Scientist: The target is the SWIRM domain of Arabidopsis thaliana SWI/SNF complex subunit SWI3B: IHVPSYSSWFSWTDINDCEVRSLPEFFDSRSSSKNPKFYLYLRNSIIKQYRDDHPRKISFTDVRRTLVSDVVSIRRVFDFLDSWGLINYNSSASAKPL

The starting nanobody, numbered sequentially along its chain, is: EVQLVESGGGVVQPGGSLRLSCAASGFTFSEYWMSWVRQAPGKGPEWVSSISNKGSIKMYADSVKGRFTISRDNSKNTLYLQMNSLRPEDTALYYCAKDDGFTTKFDRSSQGTLVTVSS

Backbone model:
């Protein structure tokens, strides 16, 4: 699979500071349903679903069919992953988050 | 092979404190989240706490928030659980588990350490 060089921070088993800054609702300890382990589950599930169907792009609707979670959380994580090229990356595109 | 050895359990009175340790070997400890799980007699496993690879993210079950503190020392391959203000309902076998971010069931792979809170 091809990911942008600016996404080399990605780790299946760890969470980078940029994830915490971009998606603080999972890390502020205010909700038992929005927590770091739940984020890790959503993130990795979406990426795995994308990579299982590569090179086909994954849509938000595709993710909603397979993940049982609140739509807001799925949308937030999906858009974050898309912006970092961890899903749906086109090597000819120059998407630079932050 | 993965090996996890828990210690520090015992019998304490309500309101007391214990510090549990988990010595890890057979894997690169610093690359994994670690979790504490407890199992009371006649009950299924209950997740207690988790800590990220570097220790910057710590999570707790609602039943132990404010009373328990998870920590790790990656130079010693050791996980800790500081348990304060212990209650009779904290009585359980405590064990640690390697956590790869996808673990939703924490099967016991070690003996654990018994904590008994009784007056």
């Amino acid at each position: 699979i091809h990911v942008p060089s600016y996404s080399s921070w990605f780790s299946w088993t760890d969470i980078n500071d940029c994830e915490v800054r971009s998606l603080p609702e999972f890390f502020d300890s205010r909700s038992s349903s929005k927590n770091p382990k739940f984020y890790l589950y959503l993130r990795n599930s979406i990426i795995k679903q994308y990579r299982d169907d590569h090179p086909r792009k994954i849509s938000f609707t595709d993710v909603r069919r397979t993940l049982v979670s609140d739509v807001v959380s799925i949308r937030r994580v999906f858009d974050f992953l898309d912006s970092w090229g961890l899903i749906n990356y086109n090597s000819s595109a120059s998407a630079k988050p932050l | 092979e993965v090996q996890l050895v828990e210690s520090g359990g015992g019998v304490v009175q309500p309101g007391g404190s214990l510090r549990l340790s988990c010595a890890a070997s057979g894997f690169t400890f610093s690359e994994y989240w670690m979790s504490w799980v407890r199992q009371a007699p006649g009950k299924g496993p209950e997740w207690v706490s988790s800590i990220s690879n570097k220790g910057s993210i710590k999570m707790y079950a609602d039943s132990v928030k404010g009373r328990f503190t998870i920590s790790r020392d990656n130079s010693k391959n050791t996980l800790y659980l500081q348990m304060n203000s212990l209650r009779p309902e904290d009585t359980a076998l405590y064990y640690c588990a390697k956590d790869d971010g996808f673990t939703t069931k924490f099967d016991r792979s070690s003996q654990g350490t018994l904590v008994t809170v009784s007056s």

Colleague: All the structures and binding effects here are computed predictions rather than measurements.

Scientist: Do the binder substitutions p.Asp99Glu and p.Thr103Asp improve or worsen binding?

Colleague: The starting design has no reliable pose, so the old residues have no contacts to assign. Predicted binding stays equally poor. The variant doesn't settle on the target either, and the starting design remains the parent.

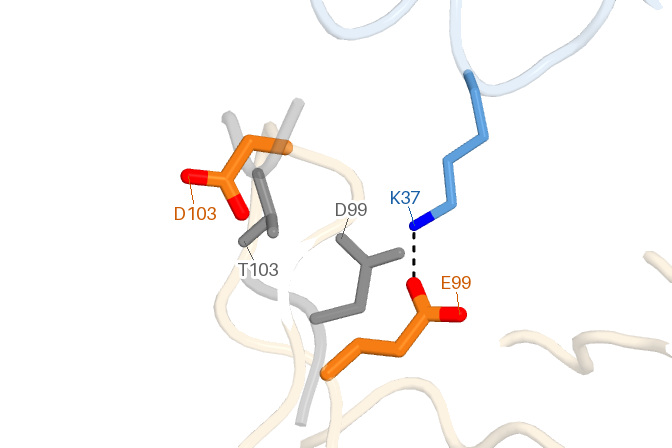
Substitutions p.Asp99Glu and p.Thr103Asp with target Lys37, showing old side chains in gray, new ones in orange and target residues in blue. Here and below, any dashes link polar atoms that lie close in one sampled model; the text counts only contacts that most of the models share.

Scientist: In which direction do p.Asp100Thr and p.Phe102Asn push binding?

Colleague: Again, neither old residue has a defined partner. Predicted binding stays put. Small, neutral polar side chains here leave the placement uncertain, and neither is kept.

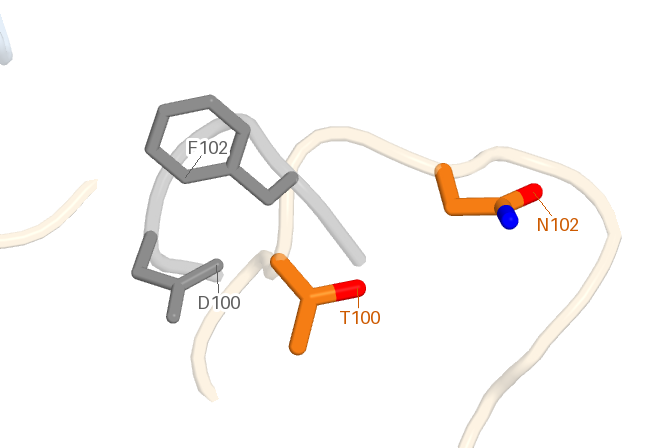
Substitutions p.Phe102Asn and p.Asp100Thr, with the parent overlaid on the variant's pose.

Scientist: Are p.Asn53His, p.Ile57Phe, p.Asp99Trp and p.Gly101Phe bad news for binding?

Colleague: With no established contacts to lose, the prediction is neutral news: just as poor. The added rings yield no dependable pose, so the parent stays.

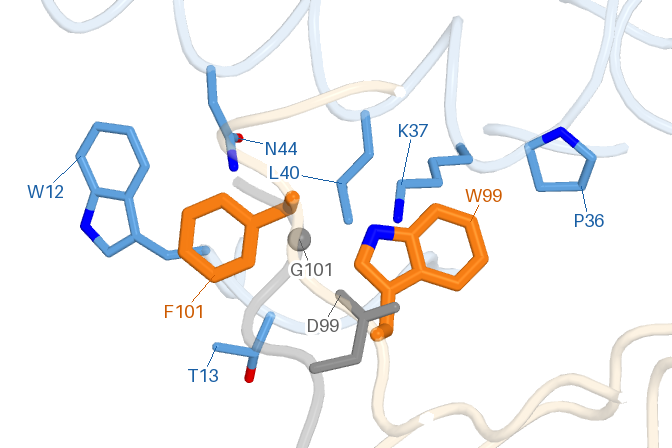
Substitutions p.Gly101Phe and p.Asp99Trp with target Trp12, Thr13, Pro36, Lys37, Leu40 and Asn44.

Scientist: Do p.Glu31Pro and p.Trp33Ile strengthen the binder's hold?

Colleague: Starting from that same unplaced parent, yes, predicted binding strengthens. A pose emerges with the backbones of Pro31 and Ile33 hydrogen-bonded to target Thr13, and Ile33 against target Asp14, Ile15 and Leu40. Proline may steady the loop, but the two effects can't be separated. Both carry forward.

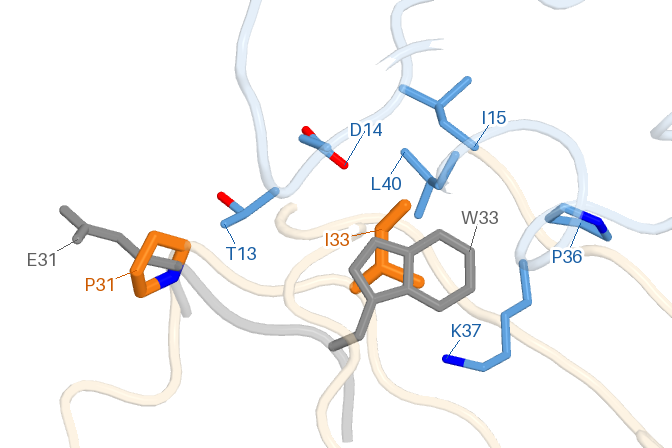
Substitutions p.Trp33Ile and p.Glu31Pro with target Thr13, Asp14, Ile15 and Leu40.

Scientist: Can you tell me whether p.Ile33Trp, p.Lys54Ser and p.Ser56Val improve or worsen binding?

Colleague: Ile33 makes the contacts just described, while Lys54 and Ser56 have no consistent partners. The set worsens predicted binding, leaves the pose uncertain and is dropped. Tryptophan may not fit isoleucine's place in this particular arrangement.

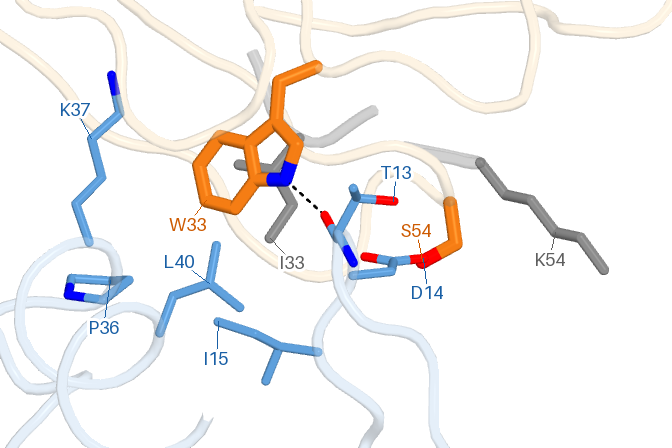
Substitutions p.Ile33Trp and p.Lys54Ser with target Thr13, Asp14, Ile15 and Leu40.

Scientist: Which way does binding go with p.Ile33Trp, p.Phe102Tyr, p.Thr104Asp and p.Phe106Tyr?

Colleague: Besides Ile33's contacts, Phe102 rests against target Trp12, Asn44 and Lys48, Thr104 against target Tyr41, and Phe106 against target Lys37. Predicted binding goes sharply downward, with no trustworthy pose. No single substitution can be blamed, and the parent stands.

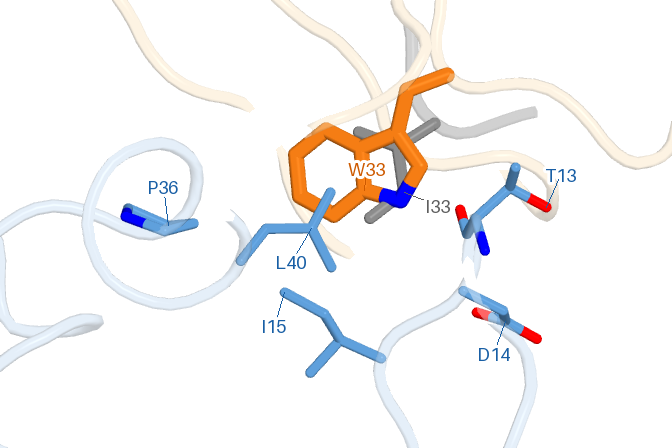
Substitution p.Ile33Trp with target Thr13, Asp14, Ile15, Pro36 and Leu40.

Scientist: Frankly, are p.Asp100Gln and p.Thr103Trp bad news?

Colleague: Asp100 grazes target Trp12, Thr13 and Asn44, and Thr103's backbone hydrogen-bonds to target Lys37. Yes, predicted binding suffers badly. The binder loses its defined placement, perhaps because tryptophan is too bulky at 103, though the other substitution could contribute. Neither is kept.

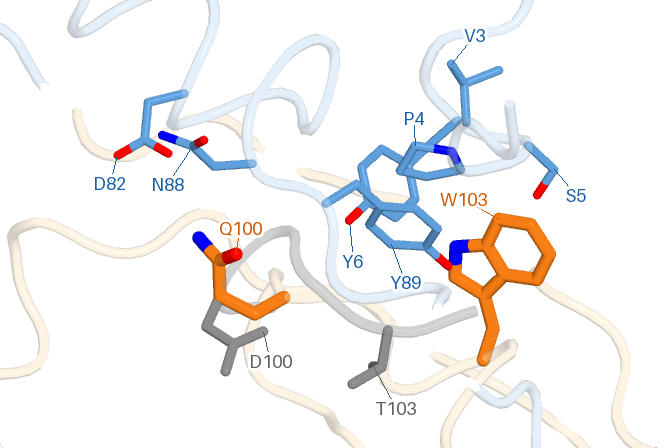
Substitutions p.Thr103Trp and p.Asp100Gln, with the parent overlaid on the variant's pose near target Tyr6, Asp82, Asn88 and Tyr89.

Scientist: Does p.Tyr32Asn strengthen the hold?

Colleague: Tyr32 leans on target Thr13. No, modelled binding stays roughly where it is. Asn32 only brushes that threonine and binder Ile33 loses target Asp14, while binder Asp99 picks up target Lys37 and Leu40. These changes may cancel out. The parent keeps tyrosine.

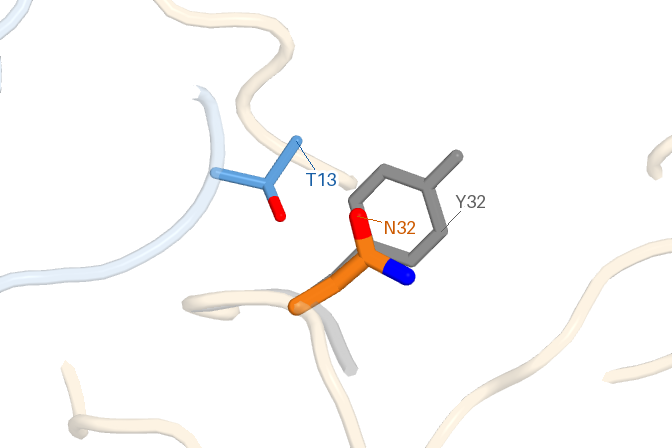
Substitution p.Tyr32Asn with target Thr13.

Scientist: Do p.Ile33Gln and p.Lys105Glu improve or worsen things?

Colleague: Ile33 still meets target Thr13, Asp14, Ile15 and Leu40, and Lys105's backbone bonds to target Lys37. The pair improves predicted binding. Gln33 retains target Thr13 and Leu40 and adds a hydrogen bond to target Pro36's backbone, while Glu105 only skims target Asn35 and Lys37. Binder Ser50 and Asp99 gain contacts as Gly101 and Phe106 lose some. The new bond, or a friendlier charge near the target's lysine, may explain the gain. This becomes the parent.

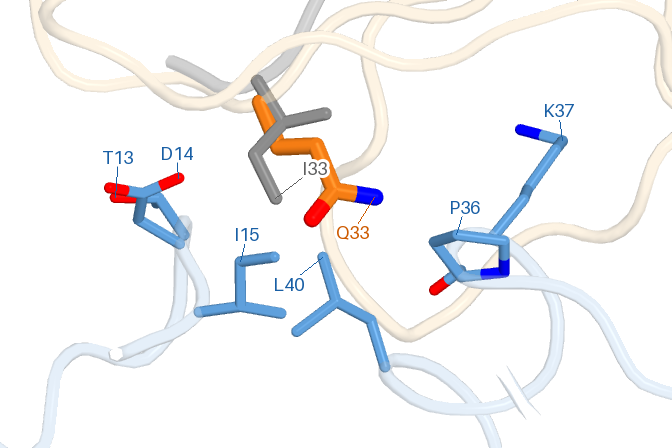
Substitution p.Ile33Gln with target Thr13, Pro36, Lys37 and Leu40.

Scientist: Where do p.Ser52Thr, p.Asn53Ile and p.Phe102Tyr push binding?

Colleague: Ser52 lightly touches target Asp14 and Ile15, Asn53 bonds to that aspartate through both backbone and side chain, and Phe102 meets target Trp12, Asn44 and Lys48. Predicted binding goes steeply downward, and no clear pose survives. Disturbing the bonds to target Asp14 without compensation may be the cost. The parent stays.

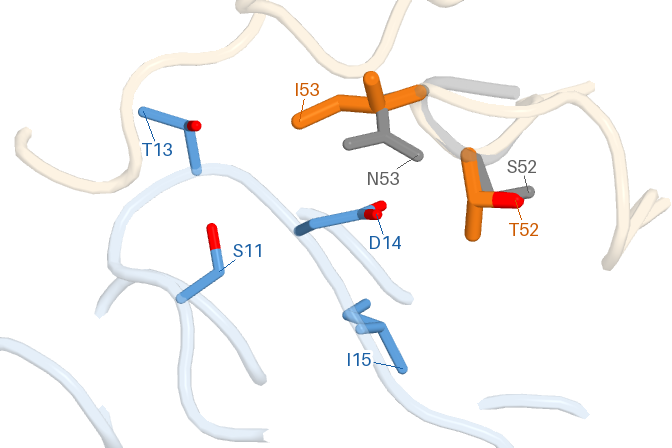
Substitutions p.Asn53Ile and p.Ser52Thr with target Ser11, Thr13, Asp14 and Ile15.

Scientist: Is p.Gly101Leu bad news for binding?

Colleague: Gly101 makes glancing contact with target Leu40, Tyr41 and Asn44. Yes, computed binding suffers. Yet Leu101 nestles against target Trp12 and Asn44, and more packing appears elsewhere, so the contacts don't explain the decline. Glycine stays.

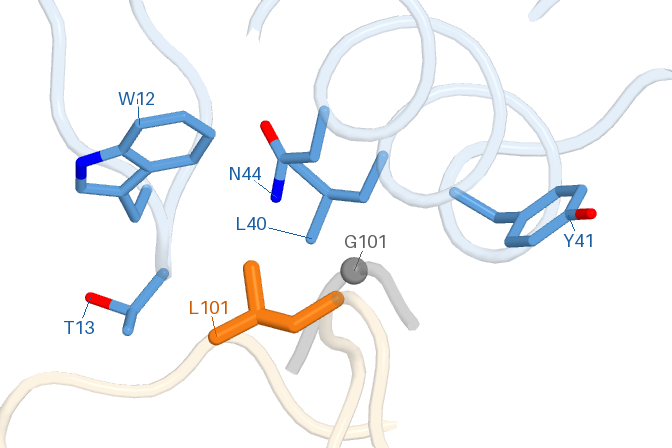
Substitution p.Gly101Leu with target Trp12, Leu40, Tyr41 and Asn44.

Scientist: Do p.Gln33Trp, p.Asn53Pro, p.Ser56Val and p.Ile57Val strengthen the grip?

Colleague: Gln33 engages target Thr13, Pro36 and Leu40, and Asn53 holds target Asp14. Ser56 has no steady partner, while Ile57 lies along target Ile15, Asn16 and Asp17. Yes, predicted binding strengthens, making this the parent.

The pose shifts. Trp33 bonds to target Thr13's backbone and packs against target Ile15. Pro53 meets target Asp14, Val56 meets target Asp17, and Val57 sits on the target's hydrophobic Ile15, Phe27 and Pro36. Binder Lys54's backbone now bonds to target Asp14, although binder Pro31 and Tyr32 lose their contacts with target Thr13. Since the earlier Trp33 designs lack a clear pose, tryptophan's fit probably depends on its neighbours.

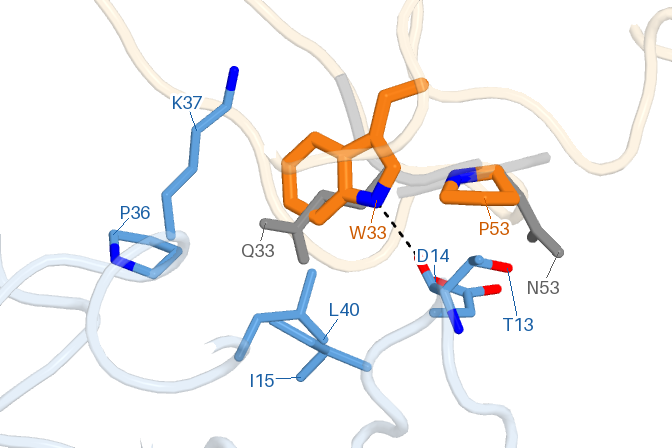
Substitutions p.Gln33Trp and p.Asn53Pro with target Thr13, Asp14, Ile15 and Pro36.

Scientist: Can you tell me whether p.Val57Asp and p.Thr103Gln help or hurt?

Colleague: Val57 covers that hydrophobic patch, and Thr103's backbone bonds to target Lys37. They hurt predicted binding greatly, leaving no reliable pose. Burying a charge against nonpolar residues is a likely penalty, though Gln103 may share the blame. Both are dropped.

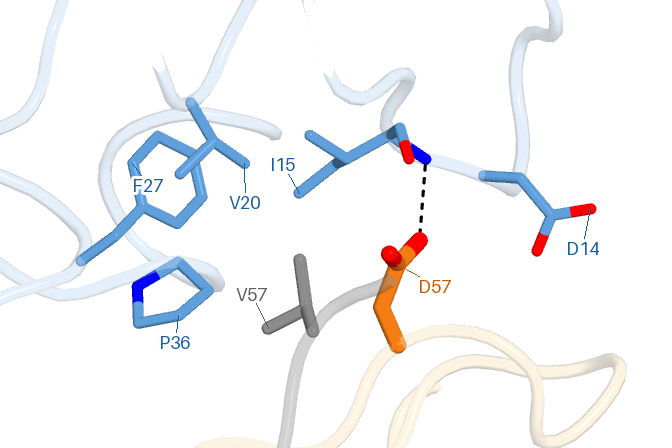
Substitution p.Val57Asp with target Ile15, Val20, Phe27 and Pro36.

Scientist: In which direction do p.Trp33Asn and p.Lys54Asn move binding?

Colleague: Trp33 contacts target Thr13 and Ile15, and Lys54's backbone holds target Asp14. The prediction moves far downward, with the placement unresolved. Asparagine at 33 probably can't replace the large ring's reach and packing, though that substitution isn't isolated. The parent stands.

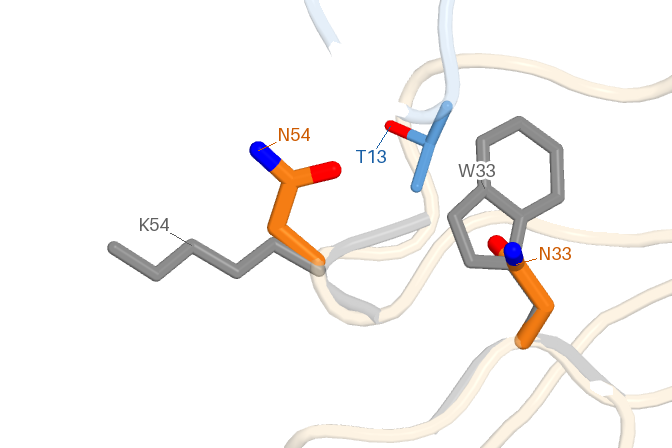
Substitutions p.Trp33Asn and p.Lys54Asn, with the parent overlaid on the variant's pose near target Thr13.

Scientist: Do p.Ser52Asp and p.Lys54Asp spell trouble?

Colleague: Both old residues meet target Asp14, Ser52 only faintly. Yes, predicted binding suffers severely, and the pose becomes uncertain. The new carboxylates plausibly repel the target's aspartate. Neither carries forward.

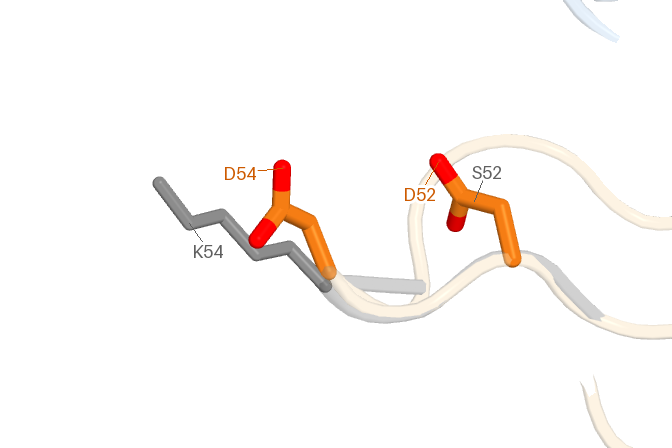
Substitutions p.Lys54Asp and p.Ser52Asp, with the parent overlaid on the variant's pose.

Scientist: Does p.Thr103Asp alone strengthen the hold?

Colleague: Thr103 has that backbone bond to target Lys37. No, modelled binding gets slightly weaker. Asp103 scarcely reaches the lysine, and binder Met59 loses its packing there too. An opposite charge apparently isn't enough without suitable geometry, and threonine stays.

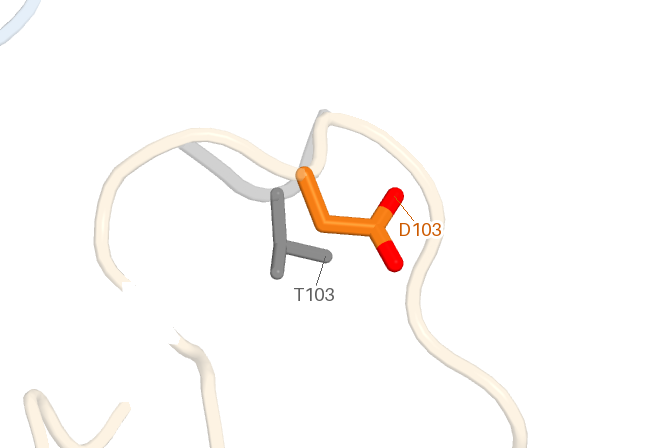
Substitution p.Thr103Asp, with no target residue near enough to draw.

Scientist: Do p.Ser52Thr, p.Lys54Ser and p.Phe102Tyr improve or worsen binding?

Colleague: Ser52 and Lys54 meet target Asp14 as before, and Phe102 now rests on target Leu40 and Tyr41. Predicted binding improves slightly, and all three are kept. Thr52 grazes target Asp14 and Ile15, Ser54 adds a side-chain bond to that aspartate, and Tyr102 keeps its packing while bonding to target Asn44. Binder Trp33 also gains target Pro36 and Lys37, and binder Thr104 replaces Thr103 in bonding that lysine. The hydroxyls at 54 and 102 plausibly help, but each substitution also appears in an earlier losing variant, so context seems to matter.

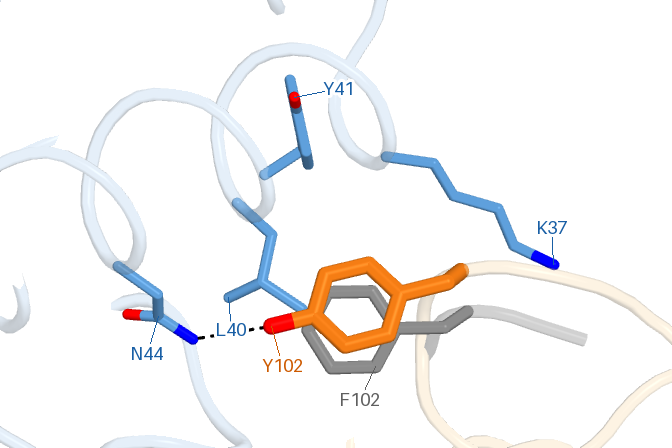
Substitution p.Phe102Tyr with target Lys37, Leu40, Tyr41 and Asn44.

Scientist: Which way does p.Phe106Tyr push binding?

Colleague: Phe106 has no lasting target contact in this parent. Predicted binding edges upward. Tyr106 hydrogen-bonds to target Lys37, so its added hydroxyl is the likely reason. Binder Thr103 also regains its backbone bond to that lysine as Thr104 lets go. This becomes the parent.

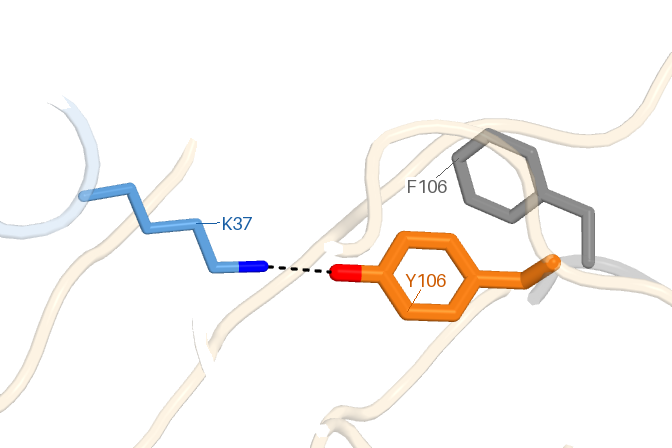
Substitution p.Phe106Tyr with target Lys37.

Scientist: Are p.Thr52Tyr, p.Pro53Trp, p.Ser54Trp and p.Thr103Tyr bad news?

Colleague: The first three old residues cluster around target Asp14, and Thr103 holds target Lys37. Yes, predicted binding suffers heavily, with no convincing pose. The large rings probably crowd a snug loop, and Ser54's hydroxyl is gone. The set is dropped.

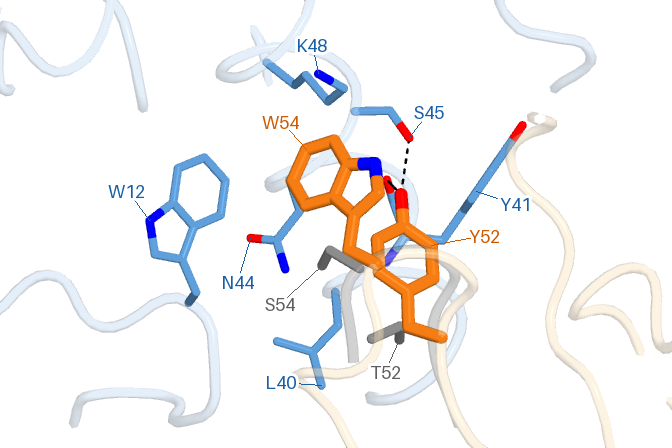
Substitutions p.Ser54Trp and p.Thr52Tyr, with the parent overlaid on the variant's pose near target Trp12, Leu40, Tyr41 and Asn44.

Scientist: Which design comes out best overall?

Colleague: The parent that gains Tyr106, which has a confidently modelled interface and is predicted to bind far better than the start: EVQLVESGGGVVQPGGSLRLSCAASGFTFSPYWMSWVRQAPGKGPEWVSSITPSGVVKMYADSVKGRFTISRDNSKNTLYLQMNSLRPEDTALYYCAKDDGYTTEYDRSSQGTLVTVSS

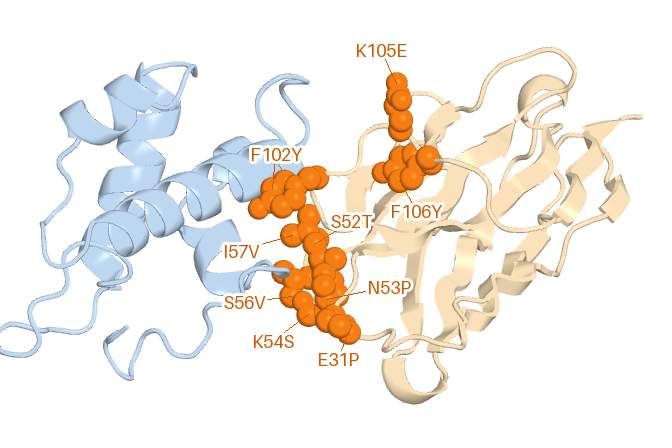
The final complex, with the target pale blue, the binder pale orange and side chains that differ from the start as orange spheres.

Scientist: So what does this target want from a binder?

Colleague: The predictions favor hydrophobic packing bordered by hydrogen bonds. In the final pose, binder position 33 suits a tryptophan, which bonds to target Thr13's backbone and covers target Ile15, Pro36, Lys37 and Leu40. A compact nonpolar residue at 57 fits target Ile15, Phe27 and Pro36. Tyrosine at 102 offers a ring to target Leu40 and Tyr41 and a hydroxyl to target Asn44.

Around target Thr13 and Asp14, they favor small binder residues: prolines at 31 and 53, and serine at 54. Target Lys37 is a hub, taking a salt bridge from binder Asp99, packing from binder Met59, and hydrogen bonds with binder Tyr106 and Thr103's backbone.

They disfavor leucine at binder position 101 and, mildly, aspartate at 103. On the less direct evidence of combined substitutions, they also argue against acids at 52, 54 and 57, and against large rings at 52 through 54 or at 103.